The nanobody studied here covers a patch of a Pseudomonadota phosphorylase where strands and a short loop lie beside a helix. This surface mixes hydrophobic side chains with glutamines and charged residues.

Target sequence: MTIGILVALPEELSTLTRLKLVQGDCVSIADNILLAFAGAGPVNAERATHLLIAKGAKKLISWGCAAALSPQLKPGDLMLAEQLLSEQQQVFDTDPRWRKRLHELLDKQFPISNGKLAESSHIVSNSSDKHNIYRQTGAIALDMESCAMAKVAEQSNLPCLAIRTIADPVSMSVPQAVTQALNGQGQVEISKLLCFLATHPWEAPGLIKLGLHFHAAQKTLKIIAKQLNEIIVF

Starting nanobody: QGQLVESGGGLVQPGGSLRLSCADAGDLFSISILAWYRQAPGKERELVARIFTNRKTEYADFVKGRFTISRDNAKSTLYLQMNSLKPEDTAMYYCARFRIGPGVELYWGQGTRVTVSA

Here is the predicted structure of the unmutated complex.
């Protein structure tokens, strides 16, 4: 049975493979594991999910990082989404039997948070809005890809998981250096980042903190990746 | 903007039933998350039930299958069918409409009282 893994960002991709892929690639990384490097956002996730299914994936995993909405979630925490909330306020389920299997494998290694993962195609920076989303929907975290994958999975009657590790805690603001360095593809251009820091050096501590949070999330993903063969057997 | 108007509250004996309604005059009903909350005297407002735009539902643990939330988008009306009512269900019941758009949009009704007593 072939498992399809959806990855948005190069830093998330590197937790699963050393291969140098370009956005849009879908390759085999093991006998029964397809990996799609989608790029960020719901449109890319939808396209990559269709490609995974077309190449024979029968089970789907959204793999990557998420931003917290719950104050209980800390950088590096593992979240297994029970439900996914779209920007159209629709709810999709992940596979409960597969999630139970992951709990049995992983719960002694990490605290595992379960809950609802909301889709966002843009940055939610207002703390009042984060609080209202958390209170009114039950969503404990946000990402940009998992709900788009789950929508396609439901249409194709395929089981899915969303395996997400927390990078941004609820209190964290996105530094201006990051927002100013983004290109049209949603990627951070290093040259713009360095130029901005050269004129705004007081933003360096915030970037270091963001990097440490993202590294903690990657570290958890790398540890889970070593058990990938046991995850996919179910 | 729209206004949310609850109705159907009242006095009922334990074991009885009530059907709450929430009418929405606005144009955002069909694209919003809808919910019932309740607030007993001296307590904080708590979720009773929630229904999403694809009609998926969530219930508080204390509901235990006794209540059913539903929505009629054509009539812009939210319902709560309440069966097997207990004295602990005595509270003011509020309708809420919530939407994640470019910003967050949250609207509350004025509430309808439910009293469960012999």
């Amino acid at each position: 049975m072939t498992i399809g893994i959806l990855v948005a960002l190069p830093e998330e991709l590197s937790t699963l493979t050393r291969l140098k892929l370009v956005q849009g690639d879908c390759v085999s990384i093991a006998d029964n594991i397809l990996l799609a490097f989608a790029g960020a956002g719901p449109v890319n996730a939808e396209r990559a999910t269709h490609l995974l299914i077309a190449k024979g994936a029968k089970k789907l995993i959204s793999w990557g990082c998420a931003a917290a909405l719950s104050p209980q979630l800390k950088p590096g925490d593992l979240m297994l989404a029970e439900q996914l909330l779209s920007e159209q306020q629709q709810v999709f389920d992940t596979d409960p039997r597969w999630r139970k299997r992951l709990h049995e494998l992983l719960d002694k290694q990490f605290p595992i948070s379960n809950g609802k993962l909301a889709e966002s195609s843009h940055i939610v920076s207002n703390s009042s809005d984060k609080h209202n989303i958390y209170r009114q929907t039950g969503a404990i975290a946000l990402d940009m890809e998992s709900c788009a994958m789950a929508k396609v999975a439901e249409q194709s009657n395929l089981p899915c998981l969303a395996i997400r590790t927390i990078a941004d805690p609820v209190s964290m603001s996105v530094p201006q250096a990051v927002t100013q360095a983004l290109n049209g593809q949603g990627q951070v251009e290093i040259s713009k980042l360095l130029c901005f820091l050269a004129t705004h050096p007081w933003e360096a501590p915030g970037l270091i903190k963001l990097g440490l949070h993202f590294h903690a999330a990657q570290k958890t993903l790398k540890i889970i990746a070593k058990q990938l063969n046991e995850i996919i057997v179910f | 903007q729209g206004q949310l108007v609850e109705s159907g509250g009242g006095l009922v004996q334990p074991g009885g039933s009530l059907r709450l309604s929430c009418a929405d005059a606005g144009d955002l009903f069909s694209i919003s998350i809808l919910a019932w909350y309740r607030q007993a005297p001296g307590k904080e407002r708590e979720l009773v039930a929630r229904i999403f735009t694809n009609r998926k539902t969530e219930y508080a643990d204390f509901v235990k299958g006794r209540f059913t939330i539903s929505r009629d988008n054509a009539k812009s009306t939210l319902y709560l069918q309440m069966n097997s009512l207990k004295p602990e269900d005595t509270a003011m019941y509020y309708c809420a409409r919530f939407r994640i758009g470019p910003g967050v949009e949250l609207y509350w009704g004025q509430g309808t009282r439910v009293t469960v007593s012999a």

All structures and outcomes below are computed predictions, which no experiment has verified. Numbering runs sequentially along each chain, without an antibody scheme. Each candidate is compared with the parent sequence, meaning the best design so far.

Problem: What follows from combining I33V in CDR1, the binder's first recognition loop, with F98S in CDR3?

Solution: The calculation disfavors the pair and yields no reliable pose. Binder I33 originally rests against target Q89, and F98 against the target helix at N132, I133, Q136 and T137. Both substitutions remove hydrophobic bulk, so either could be responsible.

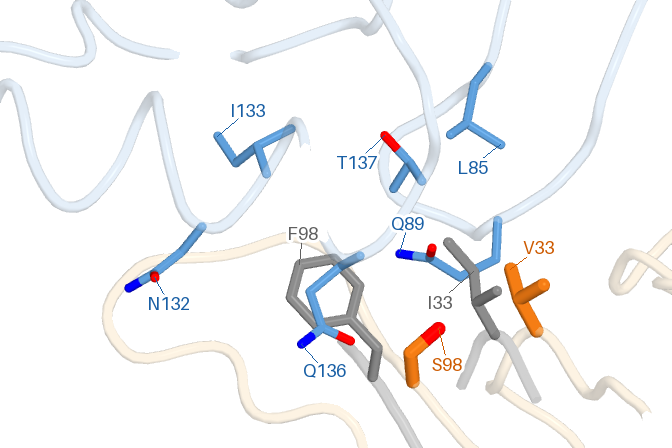
I33V and F98S near target Q89, I133 and Q136, with old side chains gray, new ones orange and target residues blue. Only one of the repeated predictions is pictured each time, with dashes for its possible hydrogen bonds; the text follows the consensus of the predictions, so the two can differ.

Problem: How does F98N fare alone?

Solution: The predicted loss is large, and the binder's placement becomes uncertain. Small, polar asparagine probably cannot replace the broad face that phenylalanine lays on the helix.

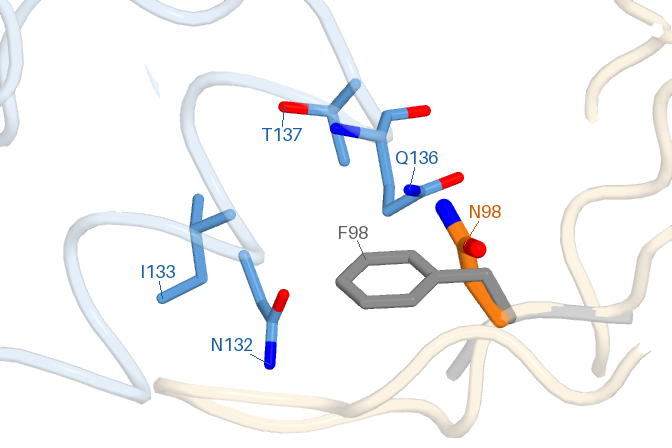
F98N overlaid on the parent pose, beside target N132, I133, Q136 and T137.

Problem: What does T53S do in CDR2?

Solution: The prediction is essentially unchanged, and the parent sequence stays. Serine keeps threonine's hydrogen bonds to the backbone of target Q88 and Q89, suggesting that the methyl group is dispensable.

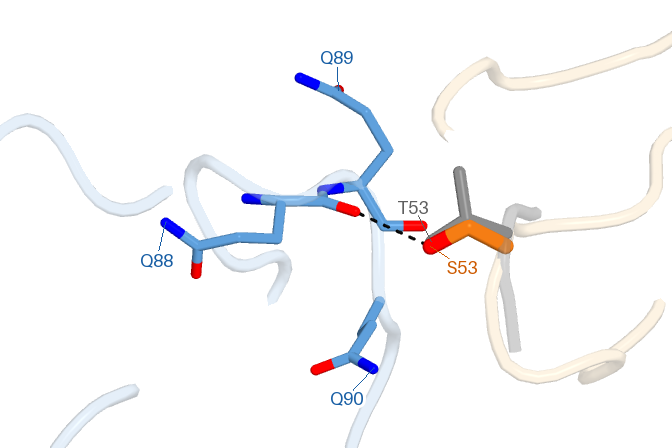
T53S beside target Q88, Q89 and Q90.

Problem: What happens when E58Q in CDR2 accompanies L106S in CDR3?

Solution: The modelled interface deteriorates sharply, leaving no dependable pose. Neutral glutamine cannot reproduce the salt bridge from binder E58 to target K116, and serine offers less surface than leucine to target Q136. The two effects cannot be separated.

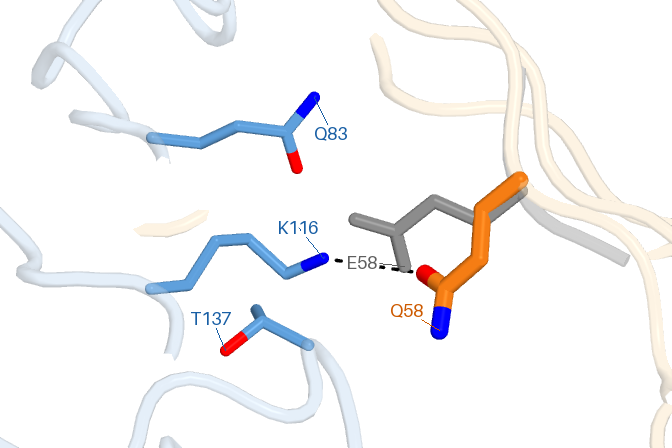
E58Q with target Q83, K116 and T137.

Problem: How does the CDR2 substitution F52L compare?

Solution: It is predicted to impair binding severely. The binder's ring lies on target L85 and V91, whereas the leucine candidate cannot be placed with confidence. Hydrophobicity alone seems insufficient here, and the ring's size or flatness may matter.

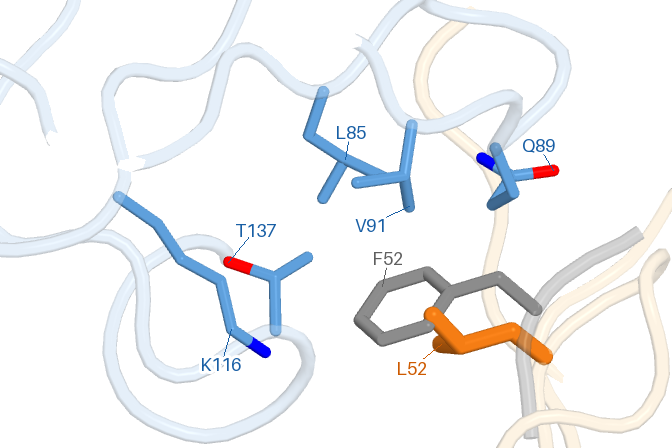
F52L near target L85 and V91.

Problem: What comes of K56Q in CDR2 together with L106I?

Solution: This candidate is strongly disfavored, and its pose is unresolved. Binder K56 lies against target V91 and pairs with D93, so removing its charge is a plausible cause. Altered branching at binder 106, beside target Q136, could also contribute.

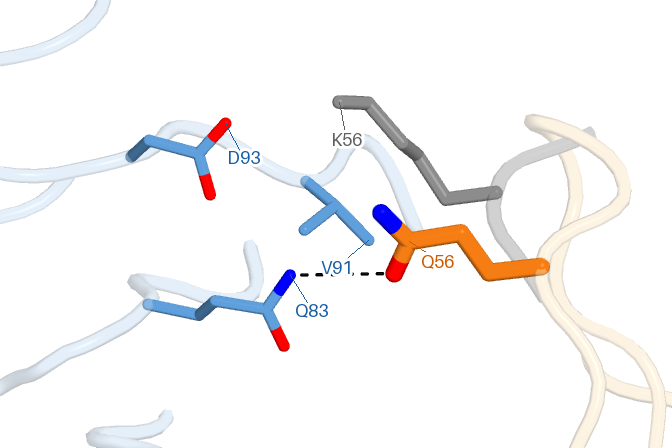
K56Q beside target Q83, V91 and D93.

Problem: What is the effect of V104A in CDR3?

Solution: The result is a predicted loss, with no trustworthy pose. Valine touches target D129, N132 and I133, and alanine is probably too short to cover that stretch of helix.

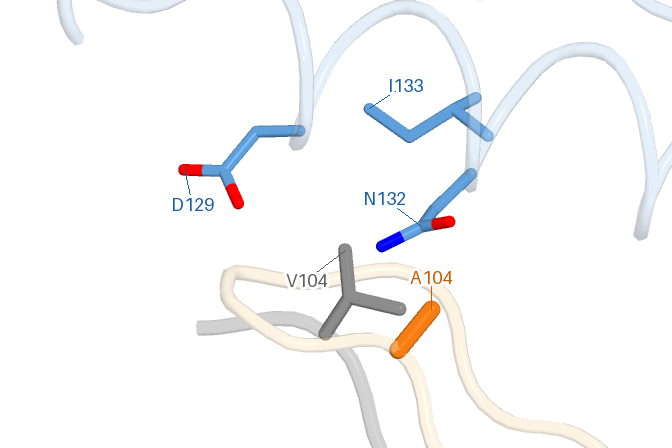
V104A with target D129, N132 and I133.

Problem: How does the calculation judge K56R?

Solution: It favors the substitution, which enters the parent sequence. Arginine retains the salt bridge to target D93 and the contact with V91, and adds a hydrogen bond to the V91 backbone. Its broad guanidinium group plausibly serves both partners at once. Elsewhere, binder I33 reaches target L85 and framework Y37 gains contacts with target R135 and Q136, while binder V104 leaves target N132.

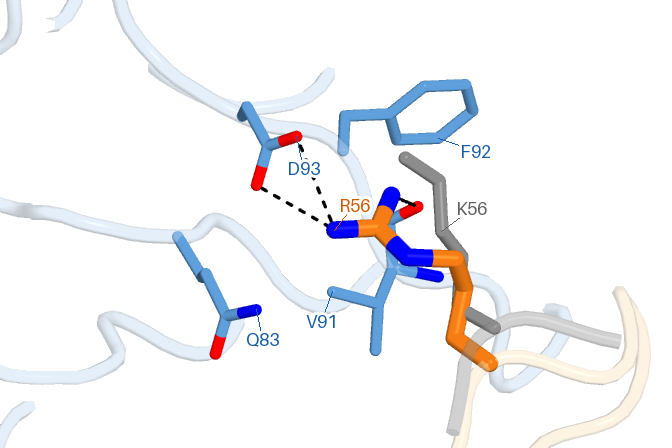
K56R beside target V91, F92 and D93.

Problem: With R56 carried forward, what does I100S do in CDR3?

Solution: A large predicted loss follows, without a clear pose. Isoleucine touches target I133 and hydrogen-bonds to target Q89 through its backbone. Serine could still offer that backbone bond, which points to lost hydrophobic contact as the cause.

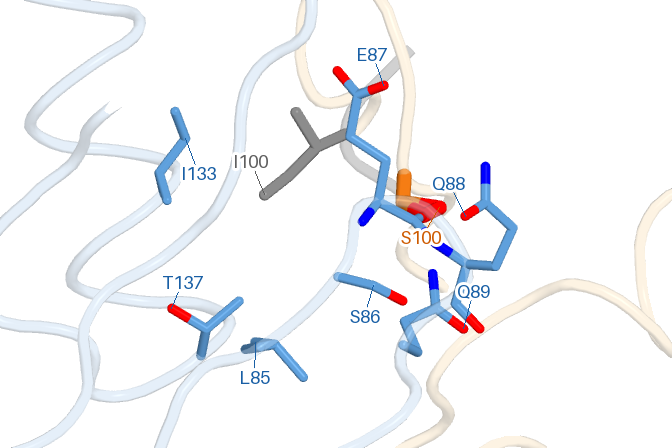
I100S near target L85, Q89 and I133.

Problem: What about the adjacent CDR3 substitutions R99Y and I100P?

Solution: The modelled interface deteriorates greatly. Binder R99 only grazes target Q89, and tyrosine finds no lasting partner. Proline touches Q89 but, lacking an amide hydrogen, cannot donate a backbone hydrogen bond. The bond to Q89 and the contact with target I133 disappear, as do the recent gains at binder I33 and Y37. Proline is a reasonable suspect, though neither change is tested alone.

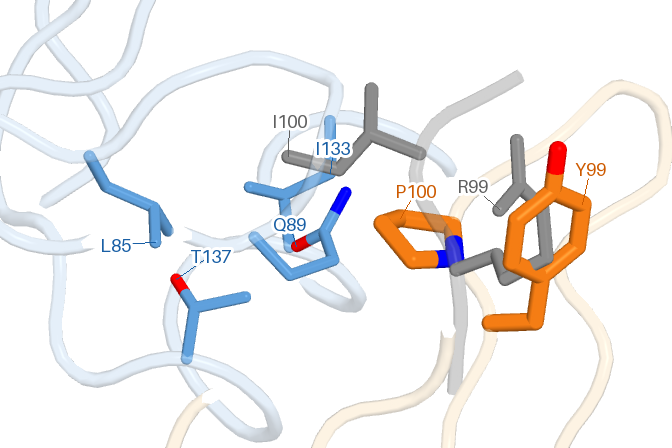
R99Y and I100P with target L85, Q89, I133 and T137.

Problem: How do T53H and E58Y fare together in CDR2?

Solution: They are heavily disfavored, and no convincing pose emerges. Histidine may crowd the target backbone at Q88 and Q89, while tyrosine gives up the charge that pairs with target K116. Either could account for the result.

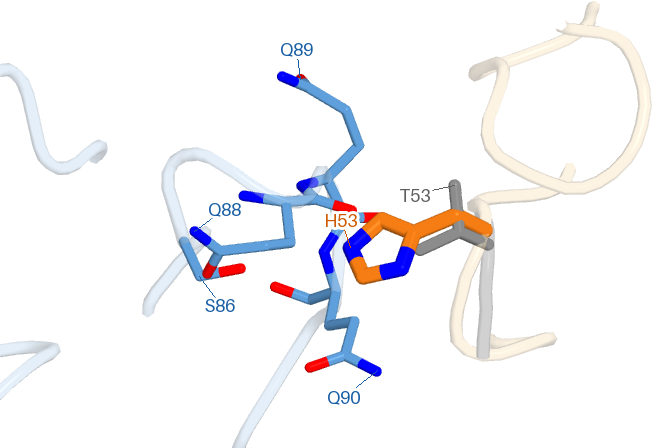
T53H overlaid on the parent pose, near target Q88, Q89 and Q90.

Problem: Where does N54Y, also in CDR2, lead?

Solution: It is predicted to impair binding. Tyrosine touches target Q89 and Q90 and hydrogen-bonds to Q90, but forfeits asparagine's bond to the V91 backbone. The backbones of binder T53 and I100 also lose their bonds to Q89. The new contacts apparently do not repay the disrupted network.

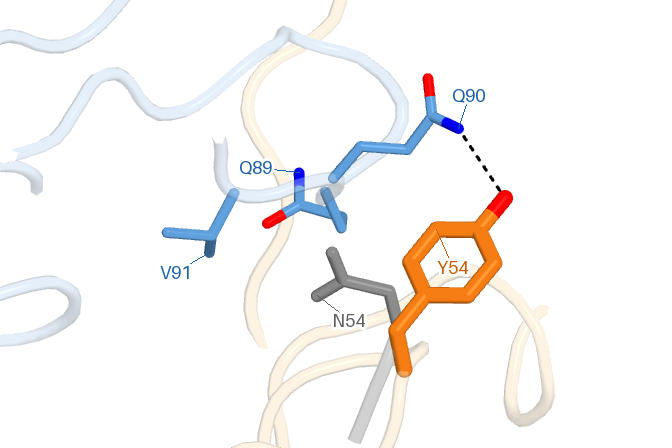
N54Y beside target Q89, Q90 and V91.

Problem: What results from R56D?

Solution: The predicted loss is severe. Aspartate keeps none of arginine's contacts with target V91 and D93, and binder F52 and T53 lose their holds on target V91 and Q88, respectively. Repulsion from D93 is a likely reason, consistent with lysine and arginine both suiting this position.

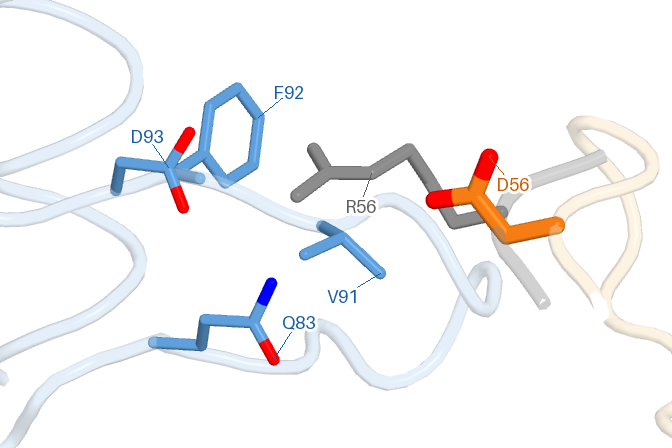
R56D near target V91, F92 and D93.

Problem: What happens when T53S is paired with I100F?

Solution: The modelled interface improves, and both substitutions join the parent sequence. Serine preserves threonine's contacts. Phenylalanine keeps the backbone bond to target Q89 and the contact with I133, while spreading over L85, S86, E87, Q89, A118 and T137. A backbone hydrogen bond from binder R45 to target R135 is lost. Since T53S alone makes little difference in the starting design, the gain probably comes from the ring filling the space between strands and helix.

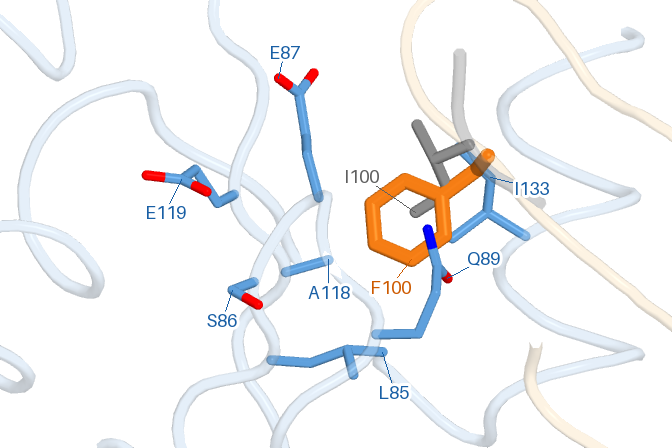
I100F among target L85, E87, Q89, A118 and I133.

Problem: On this parent sequence, what do R50S in CDR2 and G101N in CDR3 bring?

Solution: They bring a large predicted loss and an uncertain pose. Binder R50 hydrogen-bonds to the backbone of target Q136 and leans on T137, probably beyond serine's reach. Binder G101 merely brushes target E87, but its flexibility could help shape the loop. Responsibility cannot be assigned to either alone.

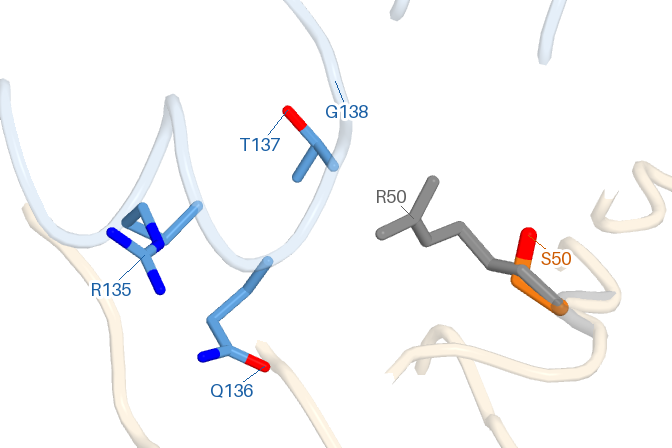
R50S overlaid on the parent pose, beside target R135, Q136 and T137.

The best design overall carries T53S, K56R and I100F. The calculation strongly favors it over the start, with moderate confidence in its interface.

Final nanobody: QGQLVESGGGLVQPGGSLRLSCADAGDLFSISILAWYRQAPGKERELVARIFSNRRTEYADFVKGRFTISRDNAKSTLYLQMNSLKPEDTAMYYCARFRFGPGVELYWGQGTRVTVSA

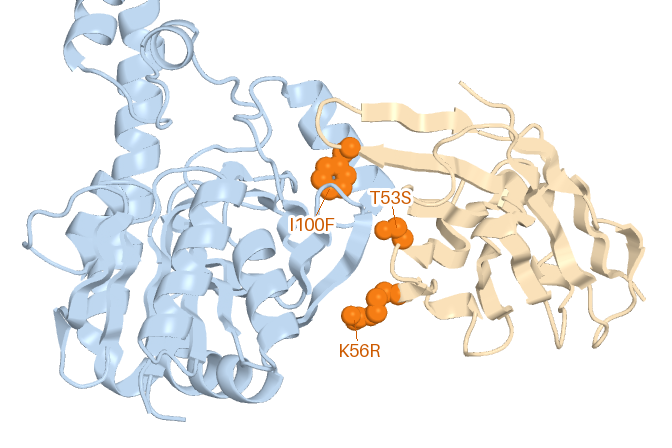
The final complex, with the target pale blue, the binder pale orange and the side chains changed by T53S, K56R and I100F as orange spheres.

Against this target, the predictions favor aromatic side chains at binder 52, over target L85 and V91; at binder 98, on the helix; and at binder 100, between helix and strands. Valine is preferred to alanine at binder 104. Around these contacts, the predictions favor compact hydrogen-bonding residues facing the target backbone from Q88 to V91: serine or threonine at binder 53 and asparagine at 54. Binder 56 does best with a positive charge, especially arginine, opposite target D93.

Binder I33, R50, E58 and L106 also seem worth keeping, although the evidence comes only from paired substitutions. The predictions argue against shrinking the hydrophobic contacts or making them polar, placing an acid opposite D93, and adding bulk at the expense of backbone hydrogen bonds.